# Designing a minibinder for a C-type lectin domain protein

A protein surface that mixes exposed hydrophobic side chains with acidic ones poses a chemical problem: a binder must cover the first kind while leaving the second either water or a polar partner. Our target, a C-type lectin domain-containing protein from Littorina saxatilis, presents such a surface along a helix and its neighbouring strands and loops.

Target sequence: MRLGLLTVGLLLPMIDSGVNARRCPDSWTRSGSKCFALVRDKQHWPEAQMTCEVLGGDLAVISNSVENRVVGNMLAVTGTAEAWIGLHDLLTERHFVWRKTNRVPTYTNWNDNQPDNWKGIEHCVTMRRSQKWNDVRSSASLPFVCETGQ

Starting binder, a helical design of 86 residues: DDEEVISEIIIKAFAIRLIELKKNGEFTQANVDNAYKLAQKKAKEYAEENGIDPDDFYFDEMEIRIRTARRMKYFFYDEDEIKKLQ

Computed backbone of the complex, before any changes:
């Protein structure tokens, strides 16, 4: 713990005046009032959601272009080609909702020709390193992005 | 070694409590975080009882939670849903 504390200690002077937000847990990246973490362990989408819940959160909700860029940059710096986010149409085909909130997205960043809903089967959504979204079968084994709130 | 024993105590205690929370419909962020704190406390008590200084070890909380989630998946996923993923 001492080496970890020293690393955090080097950052503490910049954070001490943080009136508007709590710090994210170690290894999480802040975006506004949210914290995001990339889990590079590859899992099927339902398993990834459970893992996020064990981490204290949910699969990521991407509510705006700033959050999309933050998550996309996390993929880029780690060399991650594609990762699950919390959007899916598993309950009603072609009706994508965020797993955490059960709401239809107001912000989207679909890749060209996406969602394609291949064969009309249930799909979940990934973000690619390009920062664009794809719909992919929930059975694909991929890294994933979790979020937790303040 | 002592590090592995202590981390295993954390993982097992955390997993057991999480399984109980899931079965009872109480799997909330607050209860999950509290379950982790209680698992750490149990491991600290073990370390103290066995002459092990818990400050000699660093445990990445995120890594421990991921390892715990893996342990639990056998007990949480519906076998029929898992088969559909195959």
């Amino acid at each position: 713990m001492r080496l970890g504390l020293l690393t955090v200690g080097l950052l503490l002077p910049m954070i001490d005046s943080g009136v508007n937000a709590r710090r994210c847990p170690d290894s999480w990246t802040r975006s506004g009032s949210k914290c995001f973490a990339l889990v590079r362990d590859k899992q099927h989408w339902p398993e990834a959601q459970m893992t996020c819940e064990v981490l204290g959160g949910d699969l990521a909700v991407i509510s705006n272009s700033v959050e999309n860029r933050v998550v996309g940059n996390m993929l880029a710096v780690t060399g991650t080609a594609e990762a699950w986010i919390g959007l899916h149409d598993l309950l009603t085909e072609r009706h994508f909702v965020w797993r955490k909130t059960n709401r239809v997205p107001t912000y989207t960043n679909w890749n060209d020709n996406q969602p394609d809903n291949w064969k009309g089967i249930e799909h979940c959504v990934t973000m690619r390193r390009s920062q664009k979204w794809n719909d992919v079968r929930s059975s694909a084994s991929l890294p994933f992005v979790c979020e937790t709130g303040q | 070694d002592d590090e592995e024993v202590i981390s295993e105590i954390i993982i097992k205690a955390f997993a057991i409590r999480l399984i109980e929370l899931k079965k009872n419909g109480e799997f909330t962020q607050a209860n999950v975080d509290n379950a982790y704190k209680l698992a750490q406390k149990k491991a600290k008590e073990y370390a103290e009882e066995n002459g092990i200084d818990p400050d000699d070890f660093y445990f990445d909380e995120m890594e421990i939670r991921i390892r715990t989630a893996r342990r639990m998946k056998y007990f949480f996923y519906d076998e029929d849903e898992i088969k559909k993923l195959q």

Every structure and outcome here is computed, and none has been confirmed by experiment. Each candidate makes one or more swaps in the working design, the best binder so far, and is judged against it.

## Candidate 1: Phe14 to Tyr, Asp60 to Asn, Phe76 to Ala

The predicted effect of these swaps on binding is a reduction. Tyr14, in the binder's helix 1, still rests on target Val54 and adds a hydrogen bond to its backbone, while Asn60 only grazes target Ser27. Ala76 loses the phenyl ring's contact with target Met50, which may outweigh the new bond. The starting design stays.

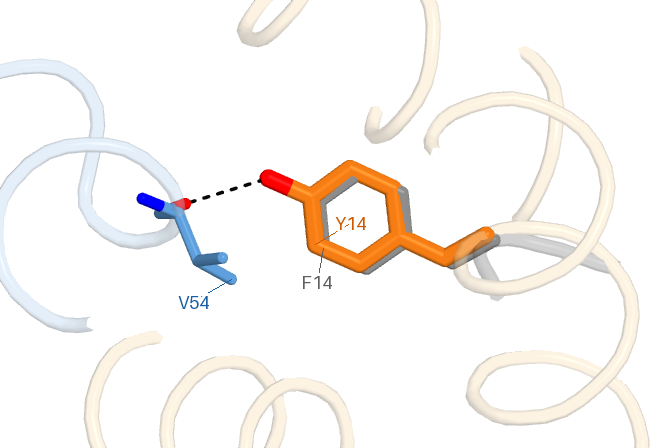
Phe14 to Tyr beside target Val54, with the old binder overlaid on the new model; the old side chain is gray, the new one orange and the target blue. In every panel, a dashed line is a polar contact in that particular model; the text follows the consensus of the predictions, so the two can differ.

## Candidate 2: Ile16 to Leu, Gln29 to Lys, Met62 to Phe

Were the binder to take on these swaps, the expected result would be improved binding. In helix 3, Met62 only skims the target, whereas Phe62 settles against its Ser27, Trp28, Ala37 and Leu55 as the binder shifts. A rigid ring plausibly fills this largely nonpolar patch better, though no swap is isolated. Lys29 stays against target Gly56 but loses glutamine's hydrogen bonds, and Leu16 makes no lasting contact. This becomes the working design.

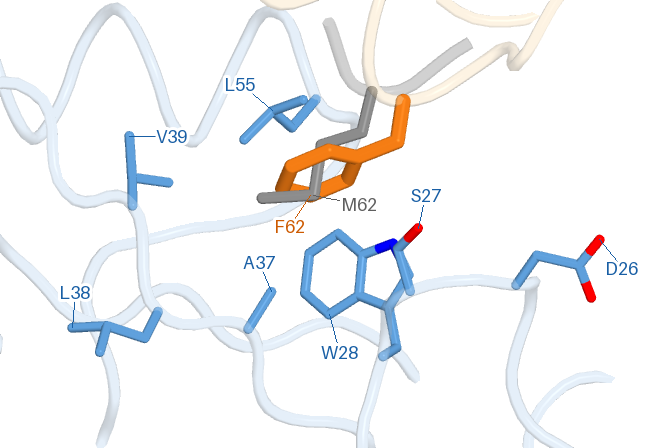
Met62 to Phe among target Ser27, Trp28, Ala37 and Leu55.

## Candidate 3: Phe27 to Leu, Asp33 to Thr, Phe62 to His

For this variant, the modelled interface binds far worse. His62 keeps target Ser27 and Leu55 but loses Trp28 and Ala37, suggesting that a smaller, polar ring suits the patch poorly. Binder Leu27 still lies against target Glu53, and Thr33 gives up only a faint contact.

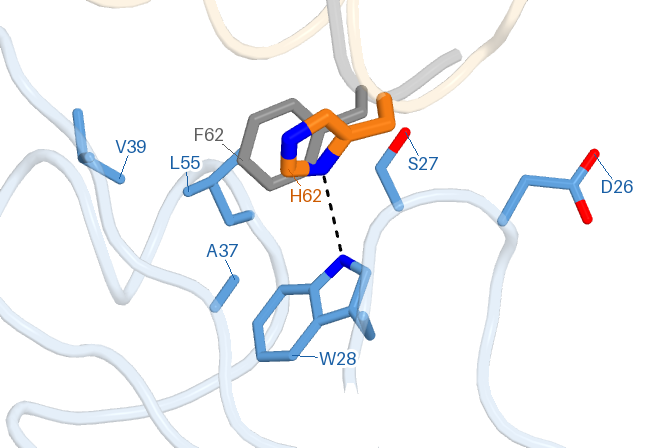
Phe62 to His near target Ser27, Trp28, Ala37 and Leu55.

## Candidate 4: Arg65 to Glu, Lys73 to Arg, Leu85 to Gln

With these swaps, the binder's predicted hold loosens sharply. The candidate cannot be placed reliably on the target, so its contacts are unknown. In the working design, Arg65 lies over target Val54 and Leu55 and hydrogen-bonds to the Val54 backbone. Glutamate is shorter and cannot donate such a bond, making it a likely cause.

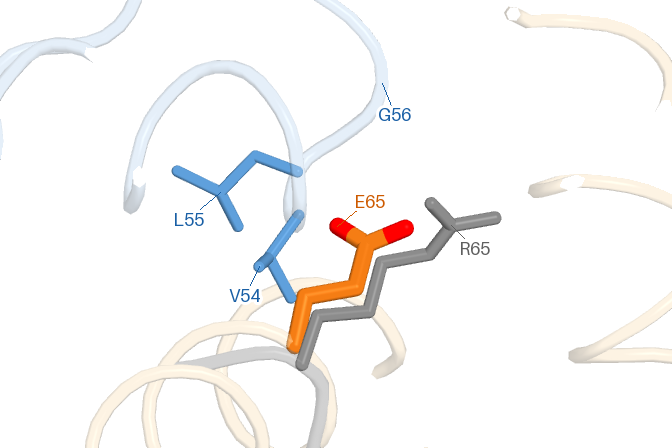
Arg65 to Glu, overlaid on the earlier complex beside target Val54, Leu55 and Gly56.

## Candidate 5: Lys29 to Leu, Asp60 to Glu, Ala69 to Gln

Computed binding, given these swaps, drops. Ala69 sits against target Thr51 and Val54; the larger Gln69 keeps both and hydrogen-bonds to Thr51, but the binder shifts. Glu60 bonds to target Ser27 while bringing its negative charge near target Asp26. Leu29 meets target Gly56 and Gly57. Crowding or repulsion may cost more than the new bonds return.

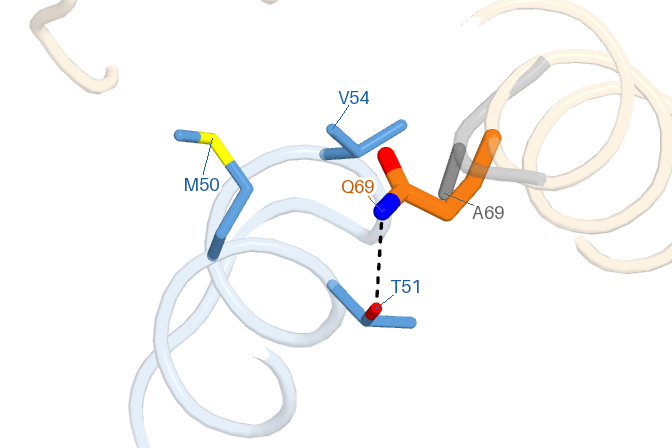
Ala69 to Gln beside target Met50, Thr51 and Val54.

## Candidate 6: Asp33 to Tyr, Ile66 to Asn, Leu85 to Phe

The predicted effect of this set on binding is a large reduction. Ile66, in helix 3, covers target Val39 and Leu55, which Asn66 merely brushes. A polar amide is probably a poor partner for these hydrocarbon side chains. Neither new aromatic residue finds a lasting contact, and binder Lys29 comes near the like charge of target Lys100.

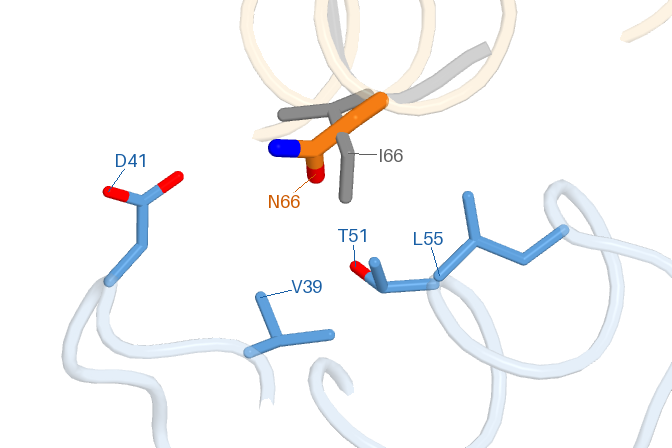
Ile66 to Asn near target Val39, Asp41, Thr51 and Leu55.

## Candidate 7: Val32 to Ile

Were the binder to take on Ile32, the expected result would be essentially no change in binding. This helix 2 side chain keeps target Val54 and now reaches Glu53. Elsewhere, binder Lys22 loses its salt bridge to target Glu53, so gains and losses may cancel. The working design keeps Val32.

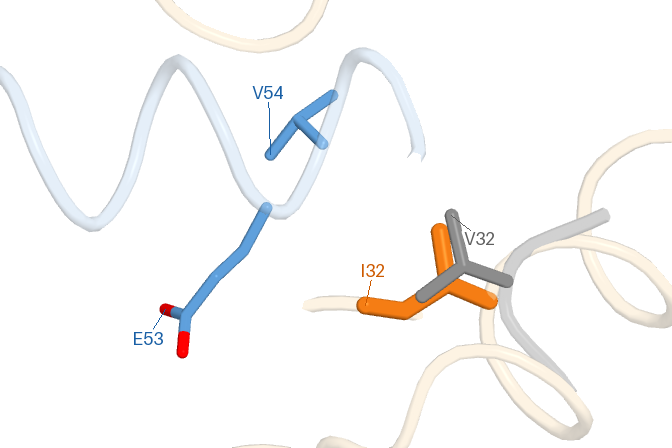
Val32 to Ile beside target Glu53 and Val54.

## Candidate 8: Phe27 to Tyr, Lys29 to Glu, Ile82 to Met

For this candidate, the interface is predicted to bind much worse. Tyr27 adds a hydrogen bond to the backbone of target Glu53, and Glu29 adds one to target Thr148. However, binder positions 29, 32 and 82 come away from target Gly56, Val54 and Pro46, respectively. The new polar bonds seem unable to replace that close fit.

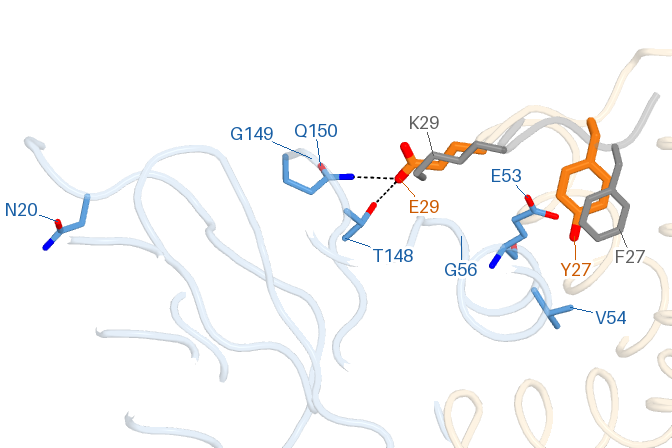
Lys29 to Glu and Phe27 to Tyr near target Glu53, Gly56 and Thr148.

## Candidate 9: Ile66 to Val

With Val66, the binder's modelled hold is about unchanged. Valine is a carbon smaller but still branched and nonpolar, and it covers the same target residues, Val39 and Leu55. The extra carbon appears dispensable, though Ile66 stays in the working design.

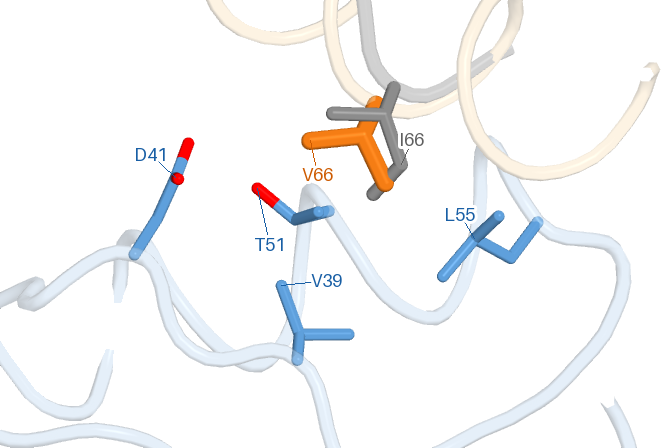
Ile66 to Val beside target Val39 and Leu55.

## Candidate 10: Phe62 to Ile, Ile66 to Leu, Gln86 to Tyr

Predicted binding, given these swaps, falls. Ile62 meets target Pro25 and Trp28 but leaves Ser27, Ala37 and Leu55. Leu66 only grazes target Val39 and Leu55, and binder position 86 stays clear. Both interface swaps remain hydrophobic, so shape probably matters as well as greasiness.

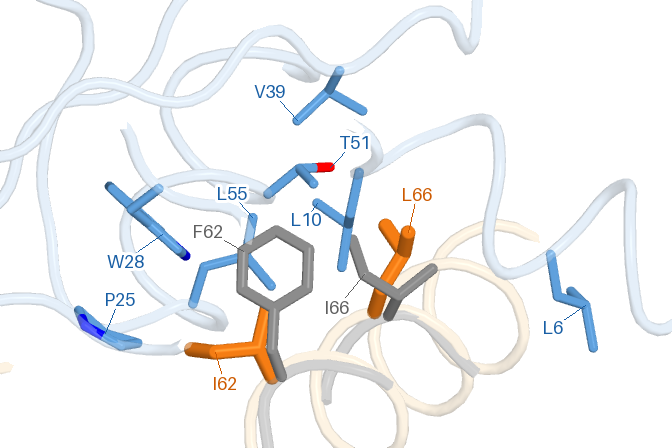
Phe62 to Ile and Ile66 to Leu near target Pro25, Trp28, Val39 and Leu55, with the old binder overlaid on the new model.

## Candidate 11: Phe27 to Leu, Arg70 to Asp, Glu79 to Leu

The computed effect of these swaps is a large reduction in binding. Arg70, in helix 3, forms a salt bridge with target Asp41. Asp70 cannot, and the binder shifts. Since Leu27 retains target Glu53 and binder position 79 lies off the interface, the charge reversal is the likeliest explanation.

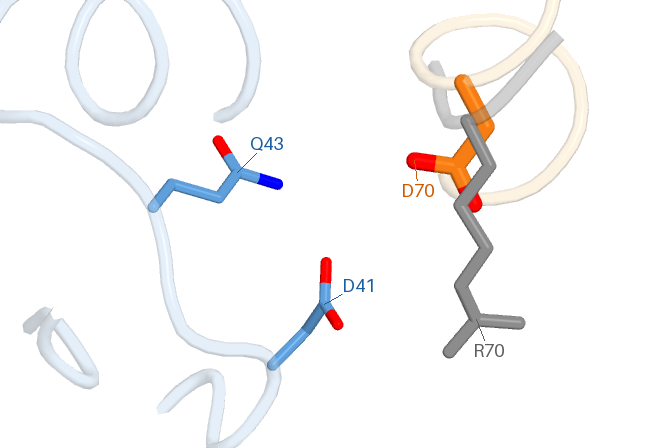
Arg70 to Asp near target Asp41 and Gln43.

## Candidate 12: Leu18 to Phe, Phe62 to Tyr, Gln86 to Asp

Were the binder to adopt this set, the expected result would be a loss of binding. Tyr62 adds just a hydroxyl, yet loses target Trp28 and Ala37. Phe18 extends from target Val54 to Glu53, while the binder shifts and its Val32 and Phe76 lose their contacts. Either larger side chain could disturb the fit; Asp86 stays clear.

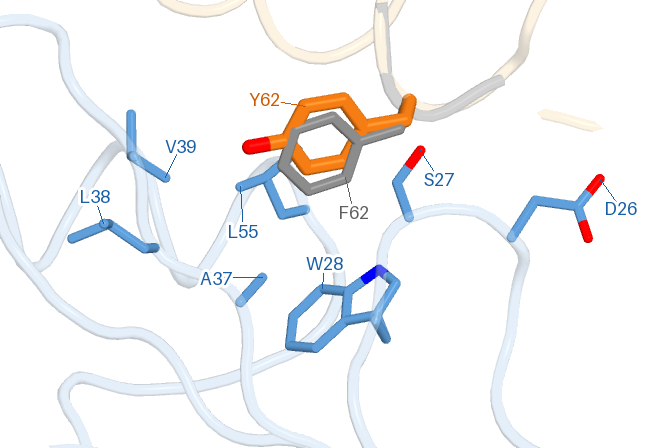
Phe62 to Tyr among target Ser27, Trp28, Ala37 and Leu55.

## Candidate 13: Asp60 to Phe, Arg65 to Val, Glu79 to Asp

For this variant, predicted binding is far worse, and no dependable arrangement of the complex emerges. Binder Asp60 and Glu79 have little or no contact to lose. Suspicion again falls on Arg65, since valine offers neither its reach nor its hydrogen bond to the backbone of target Val54.

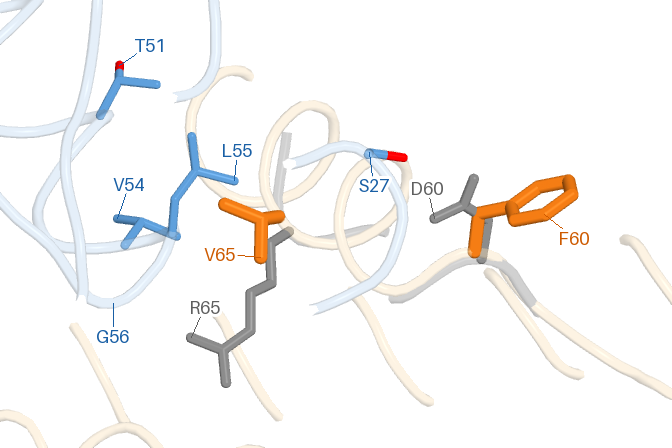
Arg65 to Val and Asp60 to Phe, overlaid on the earlier complex near target Ser27, Val54 and Leu55.

## Candidate 14: Val32 to Lys, Lys73 to Tyr, Tyr77 to Trp

With these swaps, the predicted hold stays much the same. Tyr73 rests on target Glu47 and Met50 and bonds to the Pro46 backbone, while Trp77 newly reaches target Pro46 and Glu47. Lys32 trades contact with target Val54 for a bond to the Glu53 backbone. Binder Lys29 and Phe76 lose contacts, perhaps offsetting the gains. None of the swaps is kept.

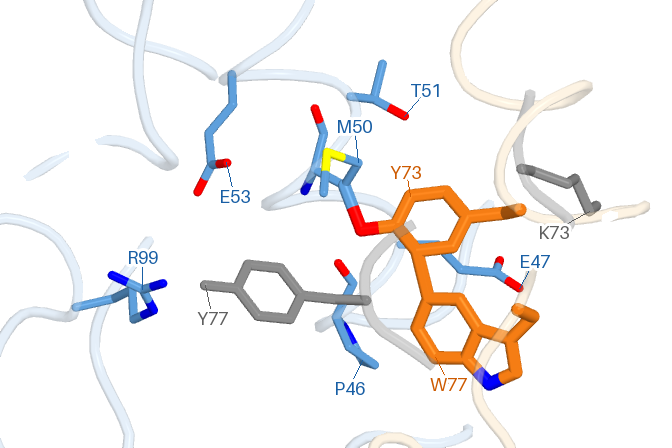
Lys73 to Tyr and Tyr77 to Trp near target Pro46, Glu47 and Met50.

## Candidate 15: Lys73 to Leu

Computed binding, given Leu73, stays level. Leucine sits against target Glu47 and Met50, which lysine only brushes. The binder shifts, bringing its Lys22 and Met72 onto target Met50 and breaking the salt bridge to target Glu53. Closer contact here brings no evident net benefit, and Lys73 remains.

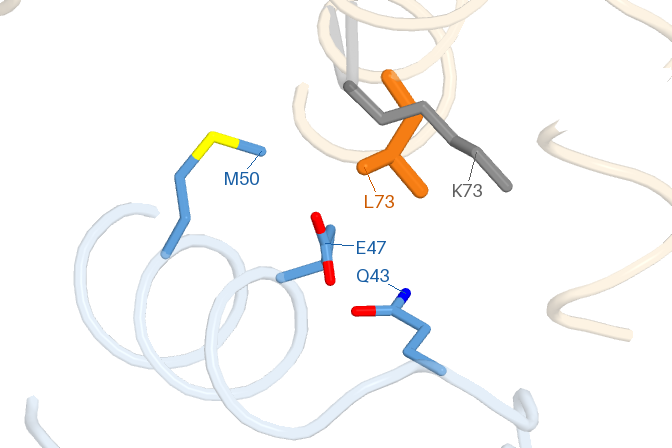
Lys73 to Leu beside target Gln43, Glu47 and Met50.

## Candidate 16: Phe14 to Met, Phe76 to Leu, Asp78 to Asn

The predicted effect of these swaps on binding is an improvement. Met14 and Leu76 touch target Val54 and Met50, respectively, more lightly than the rings they replace, and Asn78 stays clear. The binder resettles with Thr68 on target Val54 and Lys73 on target Met50, giving up the Lys22 salt bridge. Less bulk may let helix 3 seat better, but no single swap can be credited. This becomes the working design.

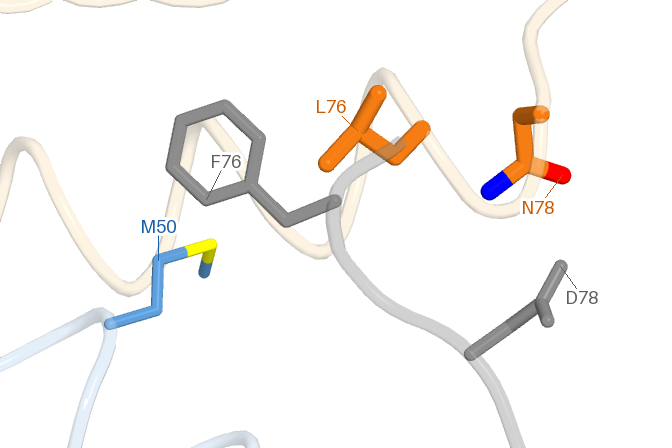
Phe76 to Leu and Asp78 to Asn with target Met50, the old binder overlaid on the new model.

## Candidate 17: Asp33 to Asn, Tyr58 to Thr, Phe62 to Gln

Were the binder to take on this set, a large loss of binding would be expected. Gln62 meets target Pro25 and Trp28 but abandons Ser27, Ala37 and Leu55, and binder Ile66 leaves target Val39. The other swaps remove only faint contacts, which points to the missing ring.

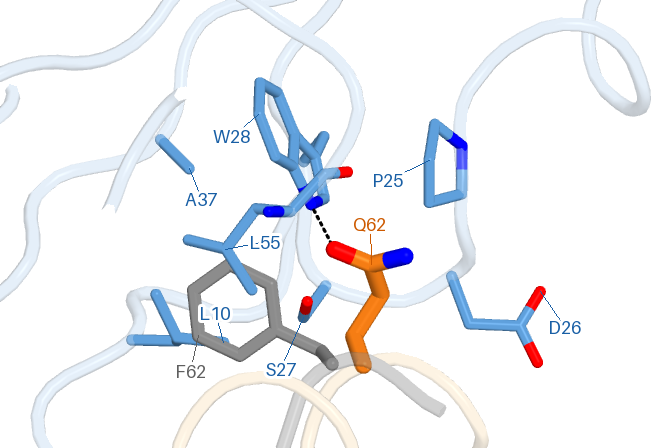
Phe62 to Gln near target Pro25, Trp28, Ala37 and Leu55.

## Candidate 18: Tyr77 to Lys

For the Lys77 variant, the modelled interface binds better. This helix 3 swap stands alone and so earns the credit. Yet neither side chain has a lasting contact with the target, so the contacts do not explain the gain. Lys77 joins the working design.

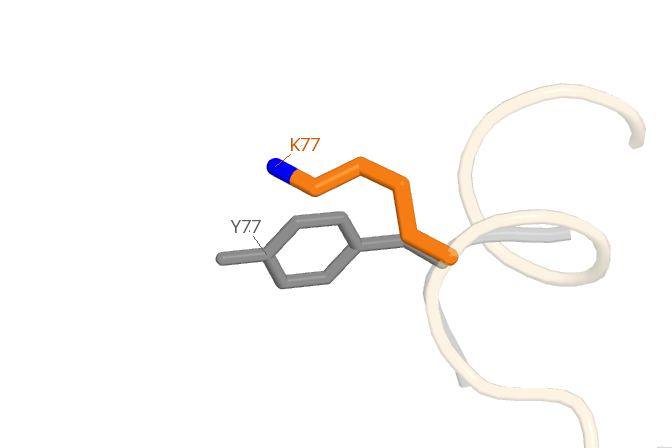
Tyr77 to Lys, with no target residue near enough to draw.

## Candidate 19: Asp56 to Ser, Ile66 to Val, Lys73 to Leu

With these swaps, the computed hold is essentially unchanged. Val66 keeps target Leu55 but loses Val39. Leu73 keeps target Glu47 and Met50 without lysine's hydrogen bond to target Gln43, and Ser56 lies off the interface. This agrees with the earlier single swaps at 66 and 73, and the working design stands.

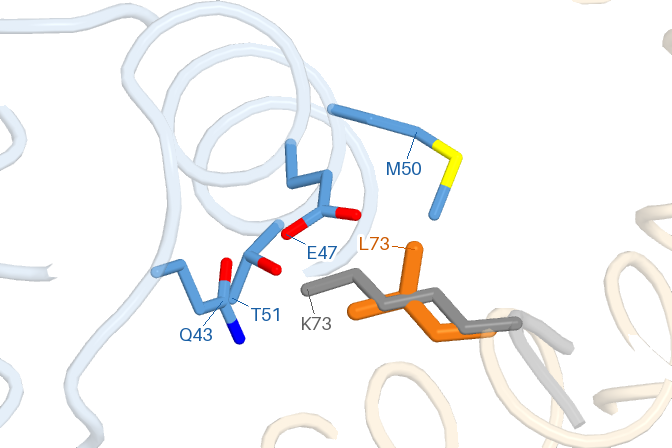
Lys73 to Leu near target Gln43, Glu47, Met50 and Thr51.

## The resulting design

Candidate 18 is the best overall, with predicted binding far better than at the start. It carries Phe14 to Met, Ile16 to Leu, Gln29 to Lys, Met62 to Phe, Phe76 to Leu, Tyr77 to Lys and Asp78 to Asn.

Final sequence: DDEEVISEIIIKAMALRLIELKKNGEFTKANVDNAYKLAQKKAKEYAEENGIDPDDFYFDEFEIRIRTARRMKYFLKNEDEIKKLQ

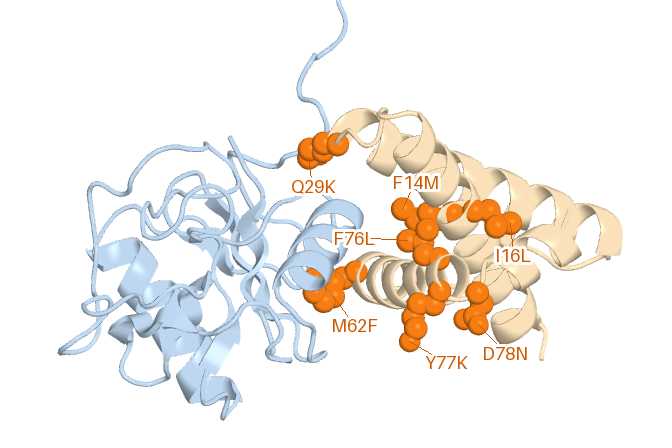
The final complex, with the target pale blue, the binder pale orange and the side chains that differ from the start as orange spheres.

## What this target wants

The predictions favor a binder that surrounds target Val54 and Leu55, chiefly with helix 3, supported by binder Leu18 and Val32. Because most swaps come in groups, the preferences at individual positions are largely inferences.

Along helix 3, they favor phenylalanine at 62 to span target Trp28, Ala37 and Leu55, and arginine at 65 to bond to the target backbone. Position 66 suits a beta-branched hydrophobic residue, isoleucine or valine; 69 suits a small one; and 70 suits a positive charge facing target Asp41. Binder positions 32 and 73 are more tolerant. Methionine at 14 and leucine at 76 are favored as part of a set, and lysine beats tyrosine at 77.

The predictions argue against polar or differently shaped side chains at 62 and 66, against replacing either Arg65 or Arg70, and against giving up snug nonpolar contact for an extra hydrogen bond.